# Shaping a nanobody against BolA

The target is cell division protein BolA from unclassified Gammaproteobacteria, possibly a single domain of it: MQSLGTGDECTRVAMLQSPVFKGGGMDLAKLEIEMKDQLNADQVELALDGNRLSVLAVASCFSDLNRVKRQQKVYAFLNAFIADGTLHAVSIKALSPEELS

The starting nanobody is: QVQLQESGGGSVQAGGSLTLSCAASGYIGVILMMGWFRQAPGKENEGVAAIDFVLDTTTYADSVKGRFTISRDNAKDTVYLRMNSLKPEDTAIYYCASIILDLDTDEASRYWGQGTQVTVSS

Predicted structure:
Amino acid sequence: MQSLGTGDECTRVAMLQSPVFKGGGMDLAKLEIEMKDQLNADQVELALDGNRLSVLAVASCFSDLNRVKRQQKVYAFLNAFIADGTLHAVSIKALSPEELS
Amino acid sequence: QVQLQESGGGSVQAGGSLTLSCAASGYIGVILMMGWFRQAPGKENEGVAAIDFVLDTTTYADSVKGRFTISRDNAKDTVYLRMNSLKPEDTAIYYCASIILDLDTDEASRYWGQGTQVTVSS
């Protein structure tokens, strides 16, 4: 059984985000909580190695999105940190729950 | 090989205007953001303006709001920075920056252009 509304929530959350220039550091715990809440995700894991960030996000809304669209939705939470130089690179793994099974 | 090519720099008197452009090429994947950073002698690199290609939103440093305008053309590979009411403190090397998602590795990273000099004299 497919949910017809899952993609709309994922798209709507990402479209409310906009880039800003910021100074200073990034709060990983706050970012993880916000990403999990806004994506209604089963799982969000952030790992920071210096100025490179790895993201695992598992959300049912990704089932309706191709790989590029999934990347874009997750990136929308991170663009300000890449733009201001806090992060130099981001690696994103965005999966649906079915893809974990 | 990713290349960001800036143009449009030069010298102008205070109160004048310049428009910078930056064209991206040689990448495999999608552009997520393009924008401009600048570095004056003896100062830290600072963000000036950026466009988020996913949200189609713009961001400006407080020091340039109302004077600078960033835009992109419909082909999505070129951005422009229109700089009005220029001040001597805007003198810097202006670097184009882009965040590009590599579709082979699923990694987004930032790339830099070579820089273009903008000089504003009193």

The site includes a helical face running from target Arg67 to Asp84, a strand from Ala89 to Ile92, the loop joining them, and another loop at Pro19 to Phe21. Numbering is sequential along each chain and follows no antibody scheme.

All structures are modelled, and every effect reflects a computed assessment of the interface rather than a measurement. Each step mutates the parent, meaning the best nanobody so far.

## CDR3 and its neighbors along the helix and strand

Step 1. What does Asp106Glu do in CDR3?

Prediction: It is beneficial and is carried forward. Glu106 keeps the salt bridge to target Arg67 but gives up the aspartate's contact with Gln71 and backbone hydrogen bond with Ile92. The longer acid may reach the arginine more comfortably.

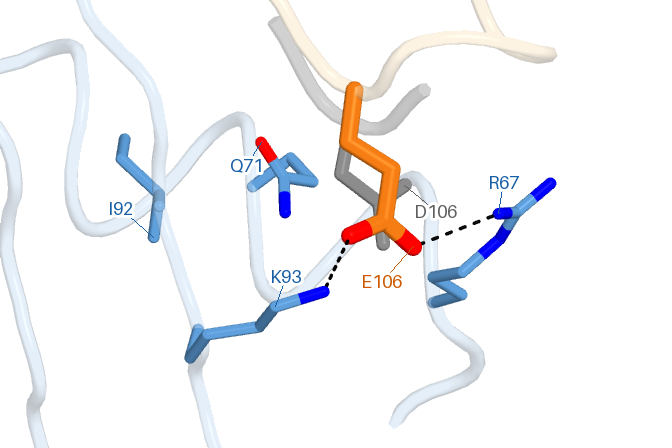
Asp106Glu, with the old side chain gray, the new one orange, and target Arg67, Gln71 and Ile92 blue. The close-ups each come from a single predicted structure, whose polar contacts are dashed; the text counts only contacts that most of the models share.

Step 2. How does the neighboring Glu107Leu fare?

Prediction: The mutation is deleterious, so the parent stays. Leucine touches target Arg52, Val90 and Ser91 but cannot reproduce the glutamate's salt bridge to Arg52, suggesting that nonpolar contact is a poor substitute here.

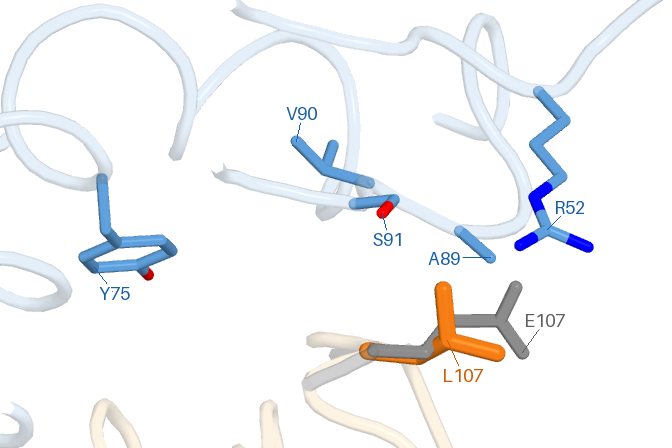
Glu107Leu beside target Arg52, Val90 and Ser91.

Step 3. What follows from Leu101His in CDR3?

Prediction: This is deleterious and is dropped. Leucine lies against target Gln71 and Tyr75, whereas histidine hydrogen-bonds to Gln71 and loses Tyr75. The polar bond apparently does not repay the lost hydrophobic contact.

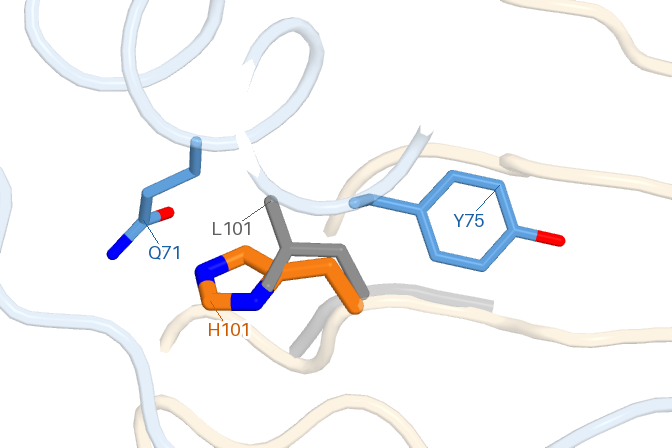
Leu101His with target Gln71 and Tyr75.

Step 4. What if Leu101Tyr is paired with Val30Ile in CDR1?

Prediction: The pair is strongly deleterious and is discarded. In the parent, Val30 grazes target Val68 and Gln72, while Leu101 meets target Gln71 and Tyr75. The variant cannot be placed reliably, so crowding by the larger side chains is only a guess.

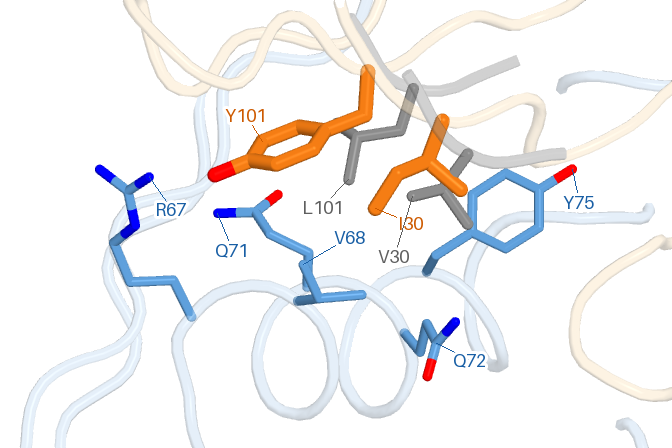
Val30Ile and Leu101Tyr near target Val68, Gln71, Gln72 and Tyr75.

Step 5. What is the effect of Ala108Gln in CDR3?

Prediction: It is beneficial and joins the parent. Like alanine, glutamine touches target Tyr75 and pairs its backbone with Val90. It loses a backbone hydrogen bond to Tyr75, but its amide bonds to the side chain and backbone of target Gln71, plausibly bridging helix and strand. Binder Asp52 and Val54 also gain contact with Tyr75.

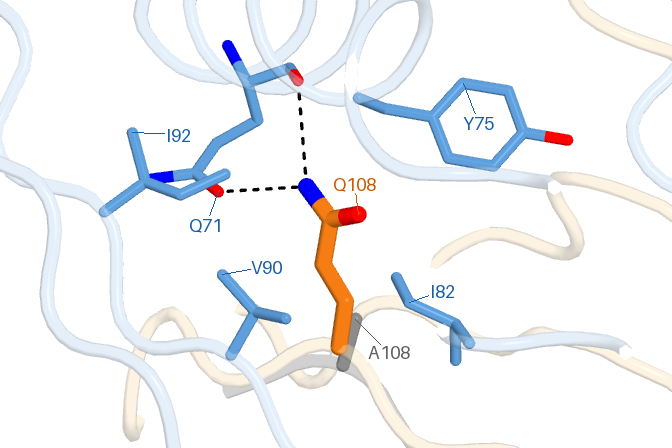
Ala108Gln among target Gln71, Tyr75 and Val90.

Step 6. How do Ser109Thr and Arg110Gln act together in CDR3?

Prediction: They are strongly deleterious, and neither is kept. Ser109 only brushes the target, while Arg110 hydrogen-bonds to the backbone of target Ala83. With no dependable model of the variant complex, the loss cannot be traced to either mutation.

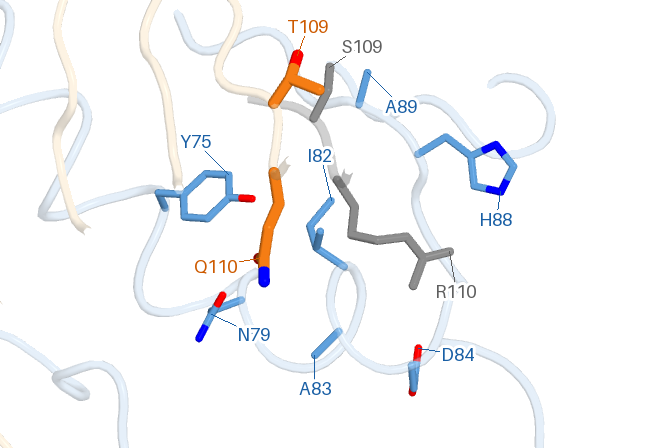
Ser109Thr and Arg110Gln near target Ile82, Ala83 and His88.

## CDR2 and CDR3 around the helical face

Step 7. What happens with Val54Ile and Leu55Phe in CDR2?

Prediction: The combination is deleterious and is set aside. Ile54 retains target Gln72 and Tyr75, and Phe55 replaces glancing contacts with packing against target Met15, Tyr75 and Ala76. However, binder Glu106 loses its salt bridge and binder Ile99 loses target Tyr75 and Ala83, which may outweigh the local gain.

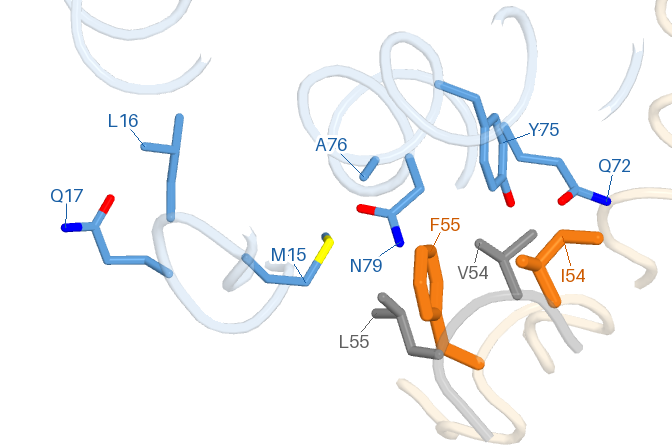
Val54Ile and Leu55Phe with target Met15, Gln72, Tyr75 and Ala76.

Step 8. What about Asp52Met in CDR2 with Glu107Tyr in CDR3?

Prediction: The effect is strongly deleterious, leaving the parent unchanged. Binder Asp52 hydrogen-bonds to target Tyr75 and Asn79, and binder Glu107 engages target Arg52 and Ser91. Removing both acids probably disrupts these polar links, though the variant's placement is too uncertain to tell.

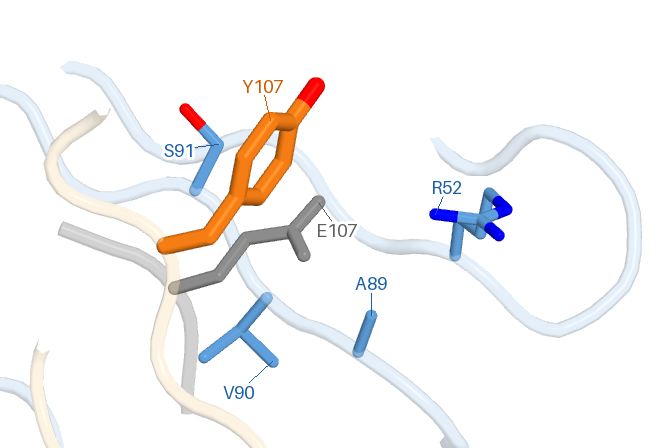
Glu107Tyr beside target Arg52 and Ser91.

Step 9. How does Leu103Phe in CDR3 compare with the parent?

Prediction: It is neutral and is not adopted. Either side chain rests on target Val68, although the backbone hydrogen bond to target Arg67 disappears with phenylalanine. The ring seems to be tolerated without offering a net advantage.

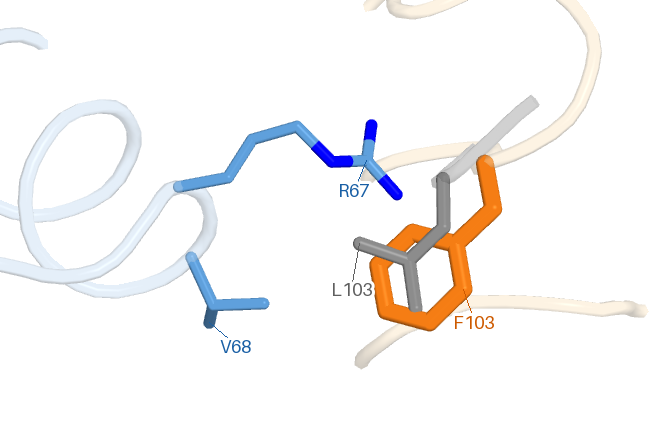
Leu103Phe with target Arg67 and Val68.

Step 10. What does removing a CDR3 side chain through Arg110Gly do?

Prediction: The mutation is deleterious, so arginine remains. Glycine trades the contacts with target Ala83 for a backbone hydrogen bond with His88. Farther away, binder Asp52 loses its bond to target Asn79, and binder Asp52 and Val54 stop packing against Tyr75, so the cost may be spread across the interface.

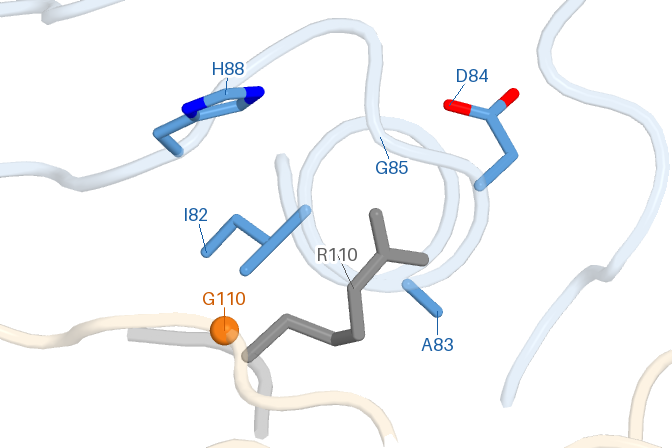
Arg110Gly near target Ala83 and His88.

Step 11. What results from Val54Tyr in CDR2?

Prediction: It is strongly deleterious and is rejected. Valine contacts target Gln72 and Tyr75, but tyrosine keeps only Gln72, and binder Asp52 also loses its hold on Tyr75. The ring may be too large to let CDR2 settle against the helix.

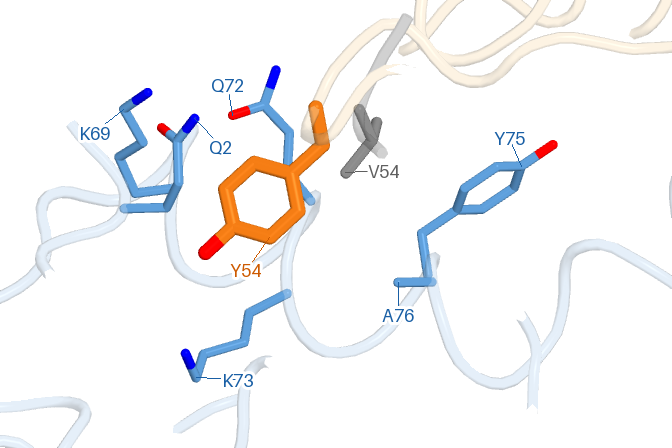
Val54Tyr beside target Gln72 and Tyr75.

Step 12. How does Leu101His behave alongside Arg110Phe?

Prediction: This CDR3 pair is strongly deleterious and goes no further. It replaces residues touching target Gln71 and Ala83, respectively, and no trustworthy arrangement emerges. His101 is already unfavorable in an earlier parent, but the share due to Phe110 is unknown.

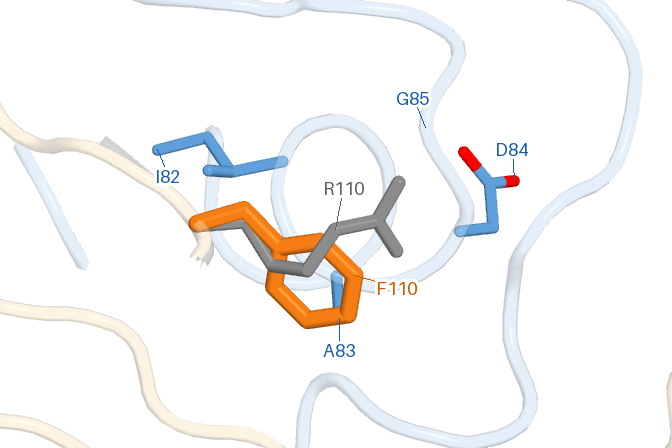
Arg110Phe, overlaid on the parent's pose, with target Ile82, Ala83 and Asp84.

## The surface from Tyr75 to the strand

Step 13. What does Met33Ile do in CDR1?

Prediction: It is strongly deleterious, and methionine stays. Met33 merely skims target Tyr75 and Ala83, yet the variant has no reliable docking position. Those light contacts do not explain the result; branching close to the backbone might disturb the loop.

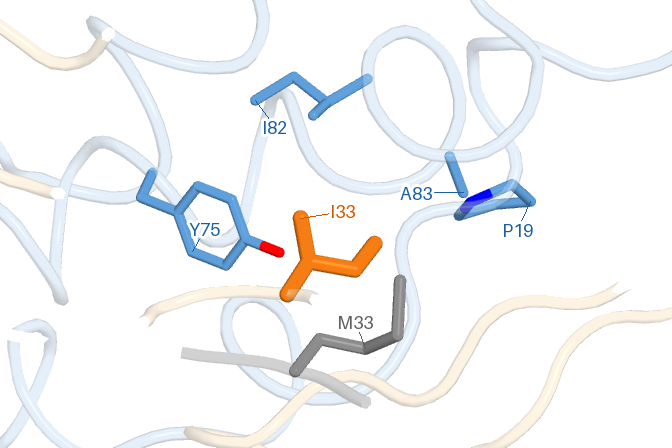
Met33Ile near target Pro19, Tyr75 and Ala83.

Step 14. What is the consequence of Ser109Lys in CDR3?

Prediction: The mutation is beneficial and enters the parent. Serine sits at the fringe of target Ile82, His88 and Ala89, whereas lysine packs against Ala89. That may help, but its positive charge also approaches target Arg52, so the contacts give no clear explanation.

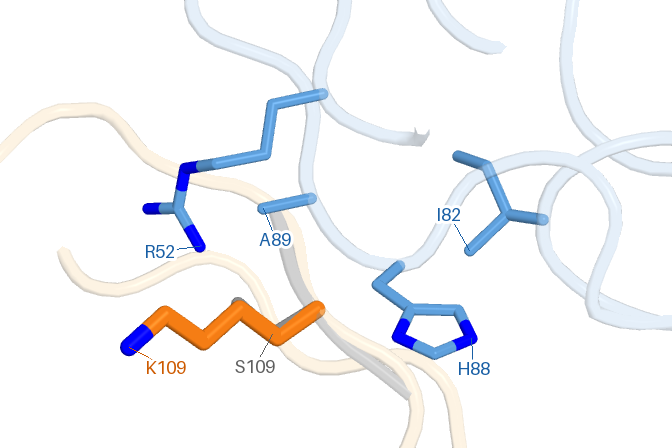
Ser109Lys with target Arg52, His88 and Ala89.

Step 15. How do Val54Gln and Thr59Ser fare in CDR2?

Prediction: Together they are strongly deleterious and are dropped. Val54 sits against target Gln72 and Tyr75, while Thr59 lightly meets the target loop at Ser18 to Val20. Losing the compact, nonpolar valine could matter, but the variant's geometry is unresolved and neither mutation is isolated.

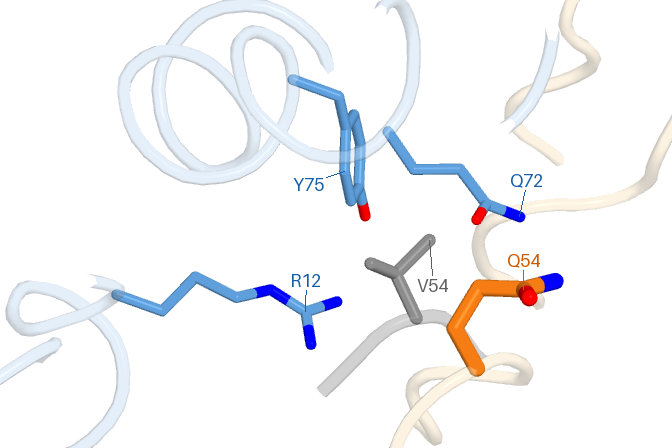
Val54Gln, overlaid on the parent's pose, with target Gln72 and Tyr75.

Step 16. What follows from Gln108Tyr in CDR3?

Prediction: It is strongly deleterious, so glutamine is retained. Tyrosine preserves the hydrogen bonds to target Gln71 and Val90 and adds packing with Val90 and Ile92, so local contacts do not explain the drop. Its bulk may displace other binder residues: Phe37, Ile99 and Glu107 lose interactions with target Phe21, Tyr75 and Ser91, respectively.

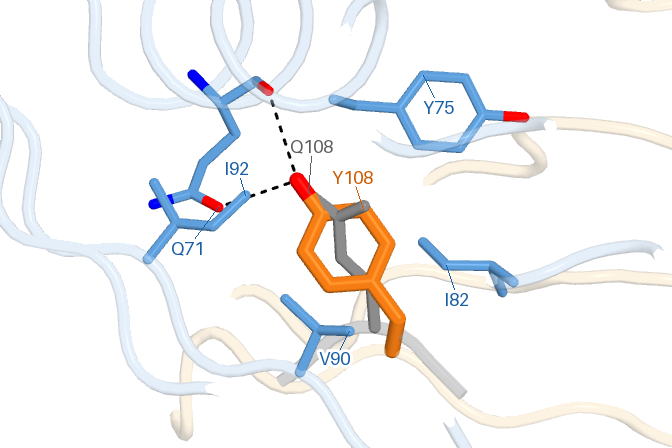
Gln108Tyr among target Gln71, Tyr75, Val90 and Ile92.

Step 17. What if Met33Trp in CDR1 accompanies Ile99Phe in CDR3?

Prediction: The pair is beneficial, and both carry forward. Trp33 lies against target Ile82 and Ala83, where methionine makes little contact. Phe99 keeps target Ile82 and exchanges Tyr75 and Ala83 for His88, Ala89 and Val90. The rings plausibly cover this largely hydrophobic patch together, though their contributions cannot be separated.

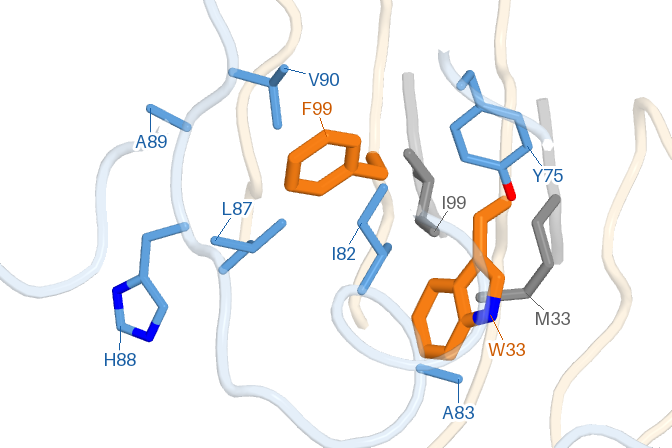
Met33Trp and Ile99Phe with target Ile82, Ala83, His88 and Val90.

Step 18. What do Ile100Arg and Arg110Met do in CDR3?

Prediction: They are beneficial and are kept. Position 100 has no persistent target contact before or after. Met110 gives up arginine's hydrogen bonds to the backbone of target Ile82 and Leu87, but packs against Ile82 and His88 and preserves backbone pairing with His88. Binder Phe37 gains target Ala83 and Gly85, and binder Phe99 gains Tyr75. Closer nonpolar packing may be responsible, but neither mutation can be credited alone.

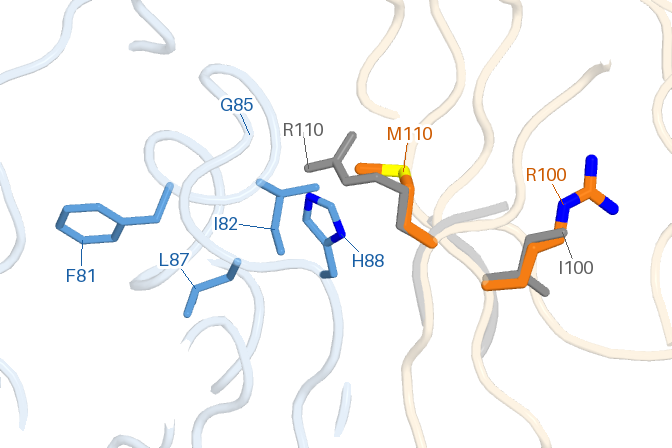
Ile100Arg and Arg110Met near target Ile82, Leu87 and His88.

## The whole interface

The best design carries Met33Trp, Ile99Phe, Ile100Arg, Asp106Glu, Ala108Gln, Ser109Lys and Arg110Met. Its interface is confidently modelled and is predicted to be far better than the starting one.

Its sequence is: QVQLQESGGGSVQAGGSLTLSCAASGYIGVILWMGWFRQAPGKENEGVAAIDFVLDTTTYADSVKGRFTISRDNAKDTVYLRMNSLKPEDTAIYYCASFRLDLDTEEQKMYWGQGTQVTVSS

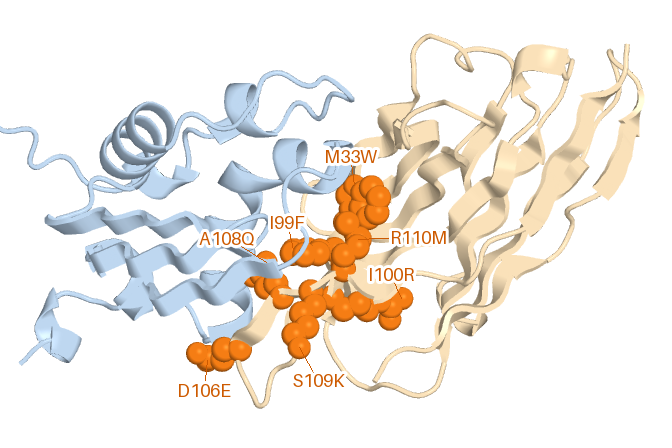
The final complex, with the target pale blue, the binder pale orange and side chains that differ from the start as orange spheres.

Along the target's helical face, the predictions favor compact hydrophobic side chains mixed with well-placed polar ones. Binder Val54 covers target Gln72 and Tyr75, and binder Leu101 covers Val68 and Gln71. The polar links run from binder Asp52 to target Tyr75 and Asn79, from binder Glu106 to Arg67, and from binder Gln108 to Gln71.

Around target Ile82 and the strand, they favor larger nonpolar groups: aromatic residues at binder positions 33 and 99 and methionine at 110, each supported only as part of a pair. The backbones of binder residues 108 and 110 bond to target Val90 and His88, while glutamate is preferred to leucine at binder position 107, beside target Ser91.

In the binder, the predictions disfavor tyrosine at 54 or 108, histidine at 101, isoleucine at 33 and glycine at 110. They also argue for judging a larger side chain by the whole interface, because extra local contact can come with losses in other loops.